Side-chain substitutions in a minibinder against a Eubacteriales N-acetyltransferase domain

The target was an N-acetyltransferase domain-containing protein from Eubacteriales, and the binder was a 92-residue minibinder.

Target sequence: MTLLGKEHKDAIFELCQRLIEENARMSFTDIENIEHLEKWFNDTNVLLYGKLNEAGQLIAMVKATRGVGNKAHSCYLAAATHPDYRKESQASSLTNEVLDDLKNRGVLIARTYIYSWNHASIKTIEKCGFTLSGRVVMHEYDEITGDYIDDLIYYKRLV

Starting binder sequence: SDSDSDDEYGRDGYGGSGSRRSYFNAPDADDDDEDDRDFFILYVLYLRMYRFAKNGGSEEEYKELKAIAEEYEDKFDDHIKKLYKAFQKRYQ

Computed backbone of the complex, before any changes:
Amino acid sequence: MTLLGKEHKDAIFELCQRLIEENARMSFTDIENIEHLEKWFNDTNVLLYGKLNEAGQLIAMVKATRGVGNKAHSCYLAAATHPDYRKESQASSLTNEVLDDLKNRGVLIARTYIYSWNHASIKTIEKCGFTLSGRVVMHEYDEITGDYIDDLIYYKRLV
Amino acid sequence: SDSDSDDEYGRDGYGGSGSRRSYFNAPDADDDDEDDRDFFILYVLYLRMYRFAKNGGSEEEYKELKAIAEEYEDKFDDHIKKLYKAFQKRYQ
């Protein structure tokens, strides 16, 4: 696990660009140019974690956003795997290392969202000890399958 | 729910178009359930071929999607088979 900073800017941007080009409802598609990464680097409540391969490519990233004020005990996780490395990613290992670091930083609870079609990511998060706490039923119409998908709400207490 | 209102206006990574929540999209390489990882890849392929069939795209994108489709063709149901044909016709 690597805590990502400004020195990893090009690797982070390459991952974001691949996810934008893929356009498949993945995380990190709000970084349309490399200067947009400054909003993450300049936010003291945002931590970026990743796995780099030997070529220095970012094969998986977890972005942790800590809540503010009365939500400062909590953290939301966003994660994505590089499109070329989805069969090779160690996402549960990365996520468990992130949770340990967040616990050491005083985070009491971690949360994330998963679309109901995404069984592989559900298995990853459940392997990390997260629990389903709720769902937004019929959250989104999926014109590809002609069916509705739910938005699943997961949490893990770190204490 | 608390997450919807705060996430719309807050700092949780929902500042951009198309994402209002912190989503986890990370299949695990060490997972014994290859079917779920394959389904993740097939679902993404469905979305990309659907958009290509509807809107068109570059020769580079066509070749990329065709290569993925050929790797997973033995797992296509009838729905994806029809989409694959439409995707191929759109490039011609």

The site included target strands bearing Y76, A79 and Y113, a loop from N23 to S27, helices bearing R86, K123 and K127, and a flank around W117 and I144. The starting binder laid a long loop along the strands and rested its second helix nearby. All structures and outcomes were computed, and none has experimental confirmation.

(1) For the P27I variant, the predicted strength of binding grew. In the binder's loop, proline had rested against target R86. Isoleucine kept that contact, reached target A120, and made backbone hydrogen bonds to target T81, S89 and A91. Proline lacks an amide hydrogen and restricts the backbone, so its removal plausibly let the loop bond more fully. This design became the current lead.

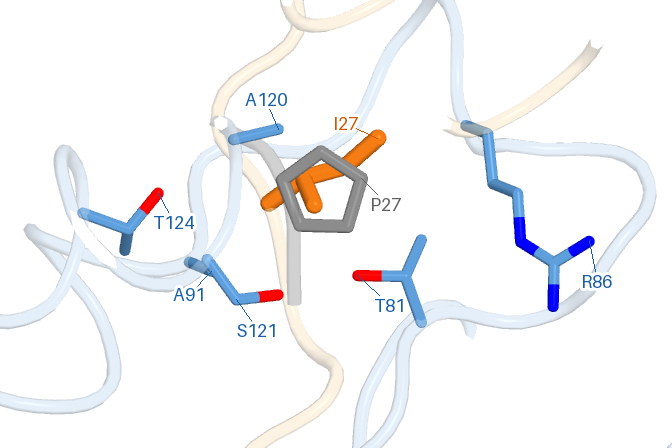
P27I near target T81, R86, A91 and A120, with the old side chain in gray, the new one in orange and target residues in blue. Dashes in these pictures mark polar contacts in a single prediction; the text counts only contacts that most of the models share.

(2) In silico, E8H/D28L/Y43I/Y46G lowered affinity sharply, and the design was discarded. The variant could not be placed reliably on the target, so only the old contacts were informative. Binder E8 had no lasting partner, but D28 had bonded to target S92 and K127, Y43 to target R25 and D142, and Y46 had leaned on target I144. Removing the polar groups at 28 and 43 may have been costly, although no substitution was isolated.

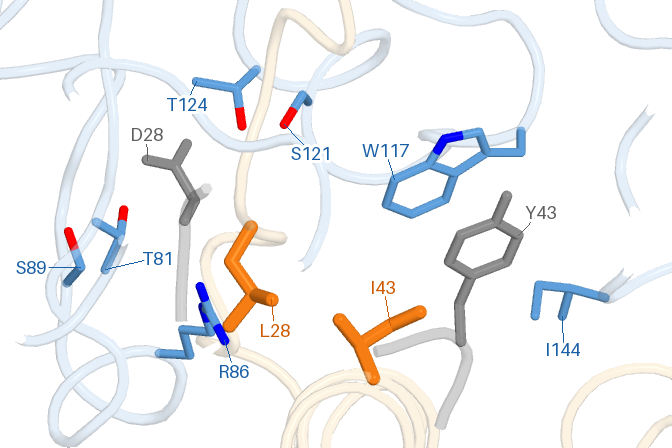
D28L and Y43I laid onto the earlier pose, with target R86, S89, W117, T124 and I144.

(3) The S22F/Y46H variant was predicted to be a stronger binder than the current lead, and replaced it. Like serine, binder F22 made backbone bonds to target T112 and Y113, but it packed against target T65, Y76 and Y113, where serine had covered Y76 and A78. H46, in the second helix, retained the contact with target I144. An aromatic ring beside the target's tyrosines was a plausible source of the gain, though the two effects were not separated.

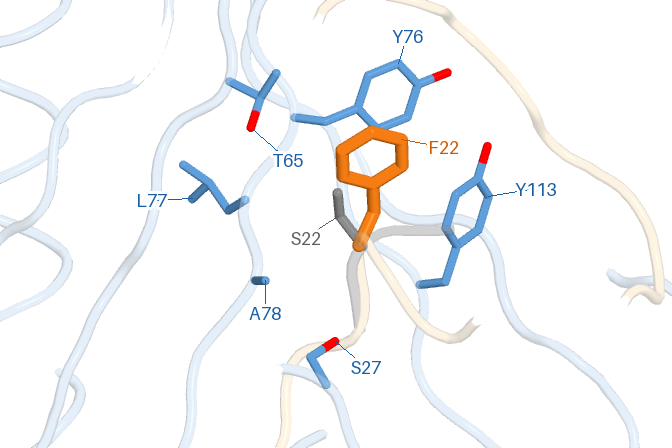
S22F among target T65, Y76, A78 and Y113.

(4) With Y9D, the computed strength of binding persisted, and the current lead was retained. Tyrosine, in the binder's first helix, had no consistent partner. Aspartate gained a backbone hydrogen bond to target Y113, which brought no evident benefit.

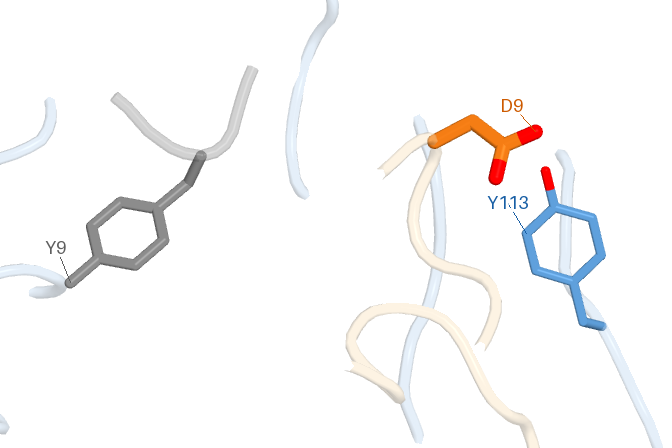
Y9D beside target Y113, with the old binder laid onto the new pose.

(5) In silico, R51K raised affinity for the target. Arginine, in the binder's second helix, had packed against target N23 and bonded to its backbone. Lysine bonded instead to the backbone of target E21 and lay against E22 and N23, keeping a positive charge by this acidic patch. The binder also shifted, and its N25 gained a hydrogen bond to target N118, so the benefit may have been partly indirect. This design became the current lead.

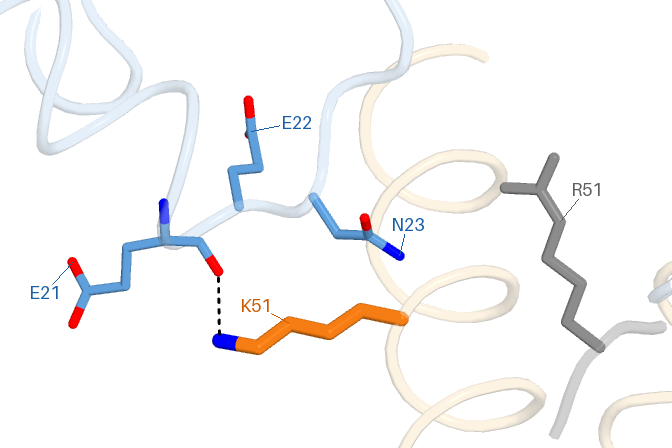
R51K beside target E21, E22 and N23, with the old binder laid onto the new pose.

(6) The R21Y/K51E/A53E/A86Q variant was modelled as a far weaker binder than the current lead, and was set aside. Binder Y21 exchanged a backbone bond to target S27 for packing against D30. E51 only grazed target N23, while E53 and Q86 lost the alanines' faint contacts near target I144. The pose moved, and binder R20 lost its salt bridge to target E140. Repulsion between E51 and target E21 and E22 was one possible cause among several.

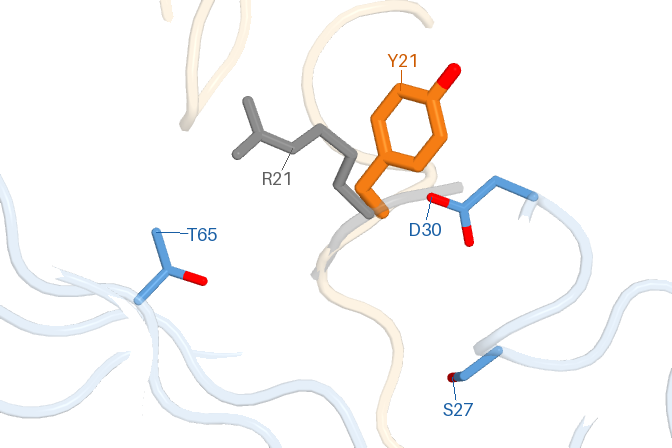
R21Y with target S27, D30 and T65.

(7) For Y9E/F22I, the predicted strength of binding shrank greatly, so neither substitution was kept. Binder Y9 had by then settled against target Y76, which glutamate scarcely reached. I22 packed against target Y76 and A78 but lost T65, Y113 and the backbone bonds, and the binder shifted. A β-branched side chain may have fitted these strands poorly, but Y9E could also have contributed.

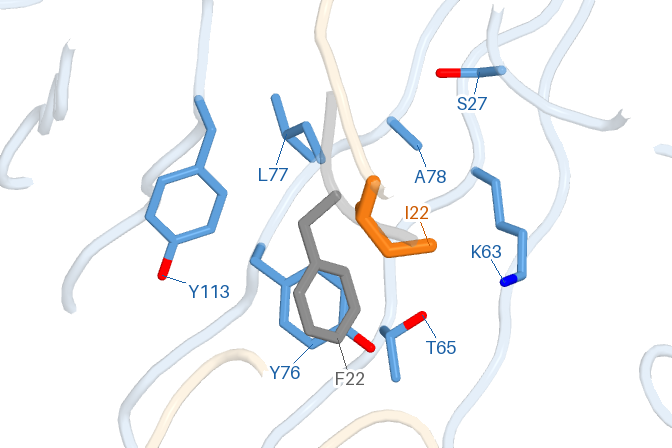
F22I among target T65, Y76, A78 and Y113.

(8) In silico, S17K/Y23K/D36E/L47N increased affinity for the target. In the binder's loop, K23 replaced tyrosine's hydrogen bond to target D151 with a salt bridge, while still packing against target Y113 and Y115. Lysine seemed well suited here, offering a hydrocarbon stem to the rings and a charged tip to the carboxylate. In the second helix, E36 kept the salt bridge to target K127 but lost that to K123, and N47 traded leucine's contact with target E22 for packing and a backbone bond at N23. Position 17 had no stable contact before or after. All four entered the current lead, their individual contributions unresolved.

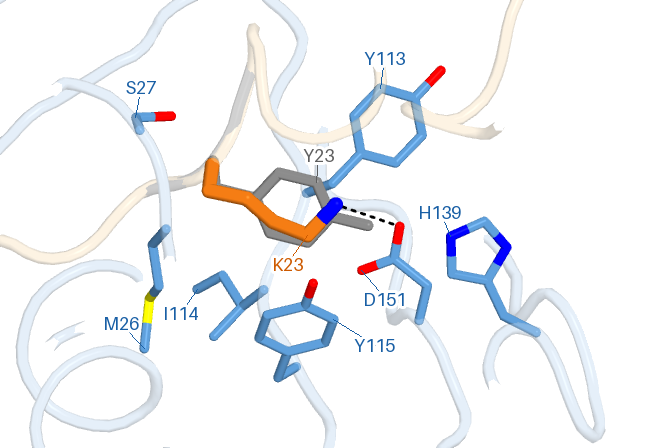
Y23K with target M26, Y113, Y115 and D151.

(9) The D12V variant was no different from the current lead in predicted binding, and was not adopted. Aspartate at this binder loop position had no regular partner, and valine merely brushed target K71 and Y113, apparently too lightly to matter.

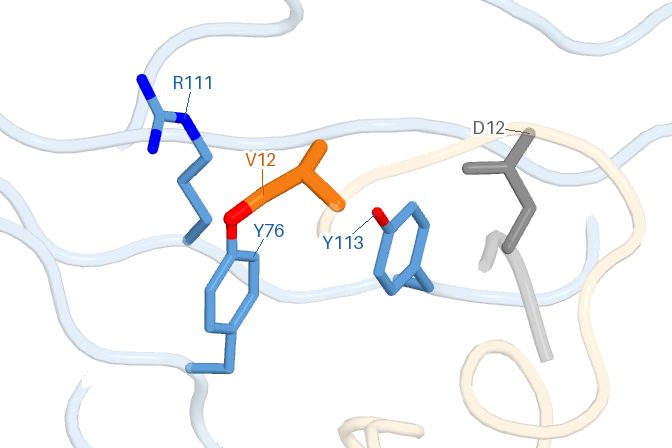
D12V near target Y76, R111 and Y113, with the old binder laid onto the new pose.

(10) For G13K/R21L/F22M/H79M, the expected strength of binding held steady, and the current lead stood. Binder K13 lost glycine's faint contact with target H139, and L21 added packing against target D30. M22 still covered target Y76 and Y113, though without the T65 contact or the backbone bonds. In the fourth helix, M79 gave up a hydrogen bond to target D147 but stayed against W117 and I149. Flexible methionine may have preserved enough packing at both positions, or gains and losses may have cancelled.

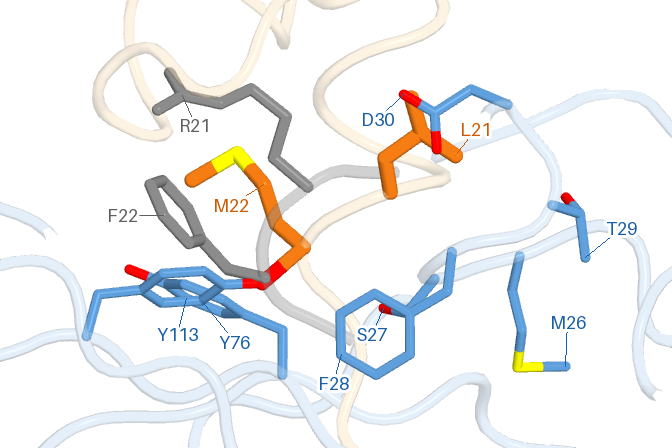
F22M and R21L with target S27, D30, Y76 and Y113.

(11) In silico, K82E reduced affinity severely, and it was rejected. Lysine, in the binder's fourth helix, had formed a salt bridge with target D147. Glutamate held no contact, and the pose shifted. As the only substitution, it pointed to a preference for positive over negative charge opposite this aspartate.

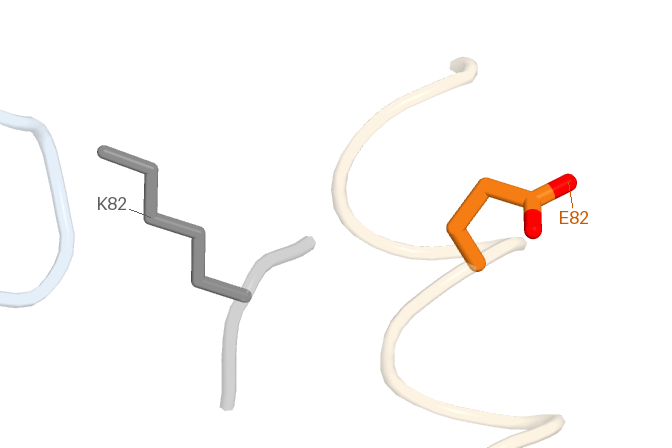
K82E, with the old binder laid onto the new pose and no target residue close enough to be drawn.

(12) The D12E/R21W/D35A/A86F variant was computed to bind about as well as the current lead, and was not carried forward. Binder position 12 remained unengaged, W21 added packing against target M26 and D30, and F86 touched target T145 in place of I144. A35 retained contact with target K123 but lost the salt bridge. The added packing may have offset the lost polar contacts.

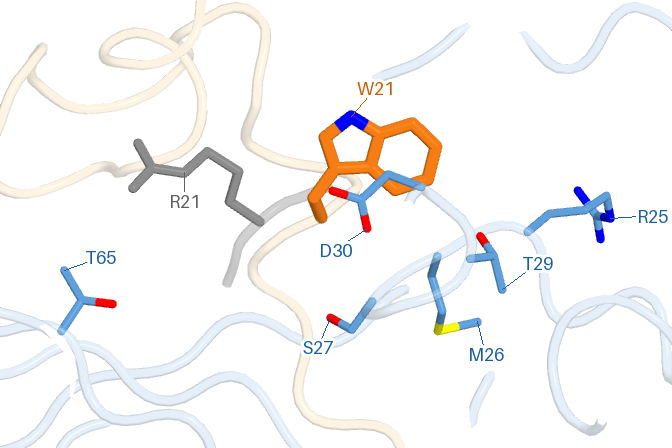
R21W with target M26, S27 and D30.

(13) For K23L/F24W/N25R/N47H, the predicted strength of binding fell steeply, and the design was dropped. Binder L23 lost the salt bridge to target D151. W24 occupied phenylalanine's pocket among target A79, I114 and I125, and also reached L77 and T95. R25 gained packing but lost asparagine's hydrogen bonds to target N118 and S121, while H47 moved from target N23 to E22. Extra bulk seemingly failed to replace specific polar bonds, although no single substitution could be blamed.

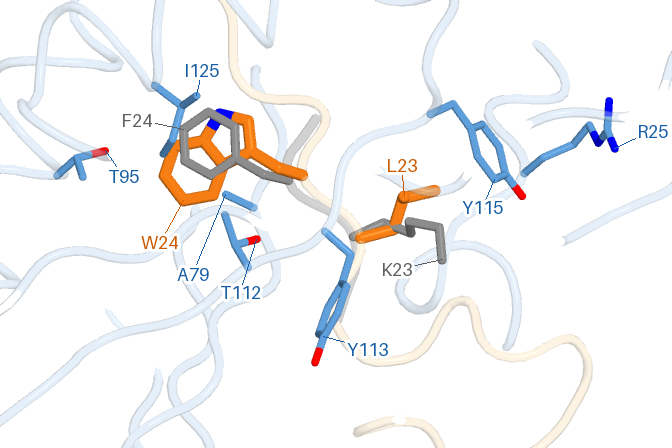
F24W and K23L with target A79, T95, Y113, Y115 and I125.

(14) In silico, R20N did not appreciably alter affinity, and arginine was retained. Asparagine kept the binder loop's bonds to target S27 and Y115. It lost the salt bridge to target E140 but also removed a like charge beside target R25, and these effects may have balanced.

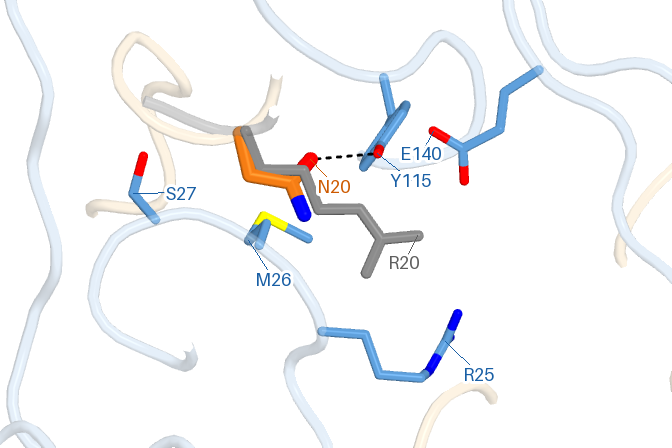
R20N with target R25, S27, Y115 and E140.

(15) The G13N variant was predicted to bind much like the current lead, which remained in place. Binder G13 had only skimmed target H139, and asparagine added an equally marginal contact with target Y113.

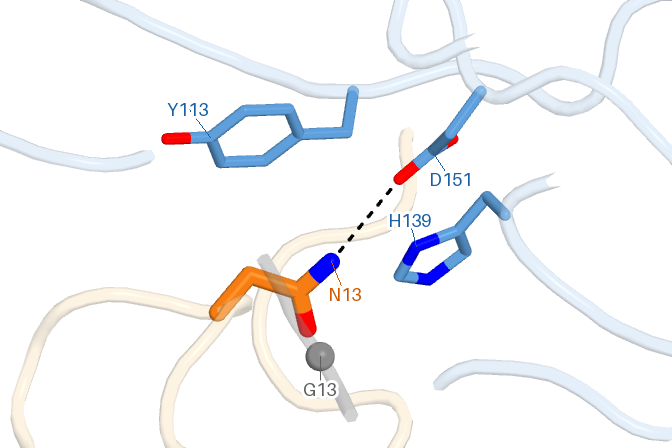
G13N near target Y113, H139 and D151.

(16) With R21H, the modelled strength of binding was essentially unchanged, and the substitution was not kept. Binder R21 had made a backbone bond to target S27 and sat near the like-charged K63, whereas histidine rested against target D30. Alongside the leucine and tryptophan variants, this suggested a tolerant position.

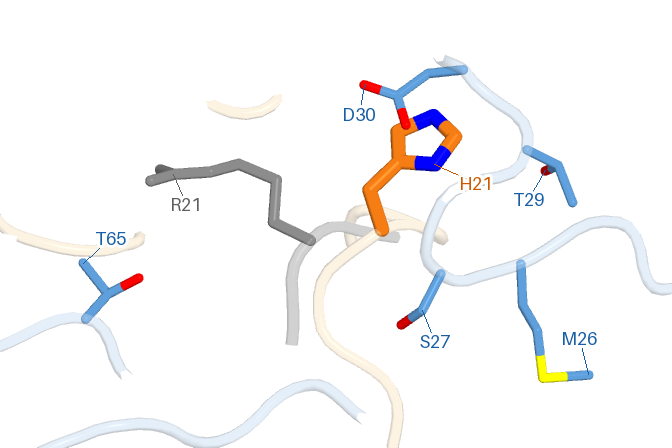
R21H with target S27, D30 and T65.

The best design overall was design 8, which carried S17K/S22F/Y23K/P27I/D36E/Y46H/L47N/R51K. It was predicted to bind far more strongly than the starting binder, with a confidently modelled interface.

Final binder sequence: SDSDSDDEYGRDGYGGKGSRRFKFNAIDADDDDEDERDFFILYVLHNRMYKFAKNGGSEEEYKELKAIAEEYEDKFDDHIKKLYKAFQKRYQ

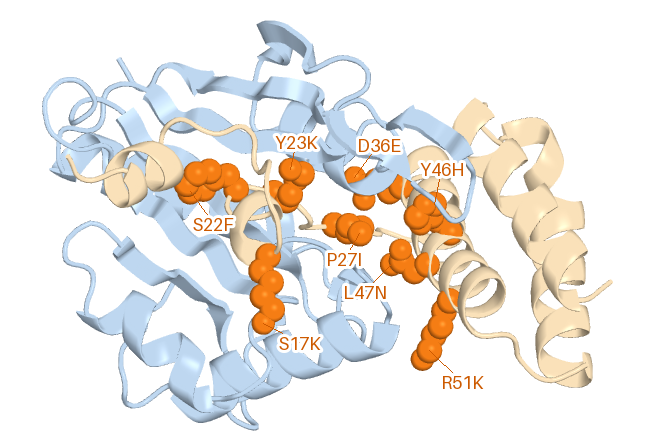
The final complex, with the target in pale blue, the binder in pale orange and side chains differing from the start as orange spheres.

Overall, the predictions favored an interface carried by binder residues 20 to 28, with backbone bonds to target S27, A79, T81 and Y113. The clearest evidence, from single substitutions, supported isoleucine over proline at binder position 27, lysine over arginine at 51, and lysine over glutamate at 82, facing target D147. Combined substitutions suggested phenylalanine or methionine at 22 against the target's tyrosines, and lysine at 23 to reach target D151. They also argued for keeping binder F24 in its hydrophobic pocket, the polar N25, D28 and N47, and Y43 against target W117. Binder positions 12, 13, 20 and 21 tolerated change without predicted gain. The predictions argued against a negative charge at 82 and, less certainly, against one at 51, a β-branched residue at 22, and replacing the loop's polar anchors with hydrophobic or bulkier side chains.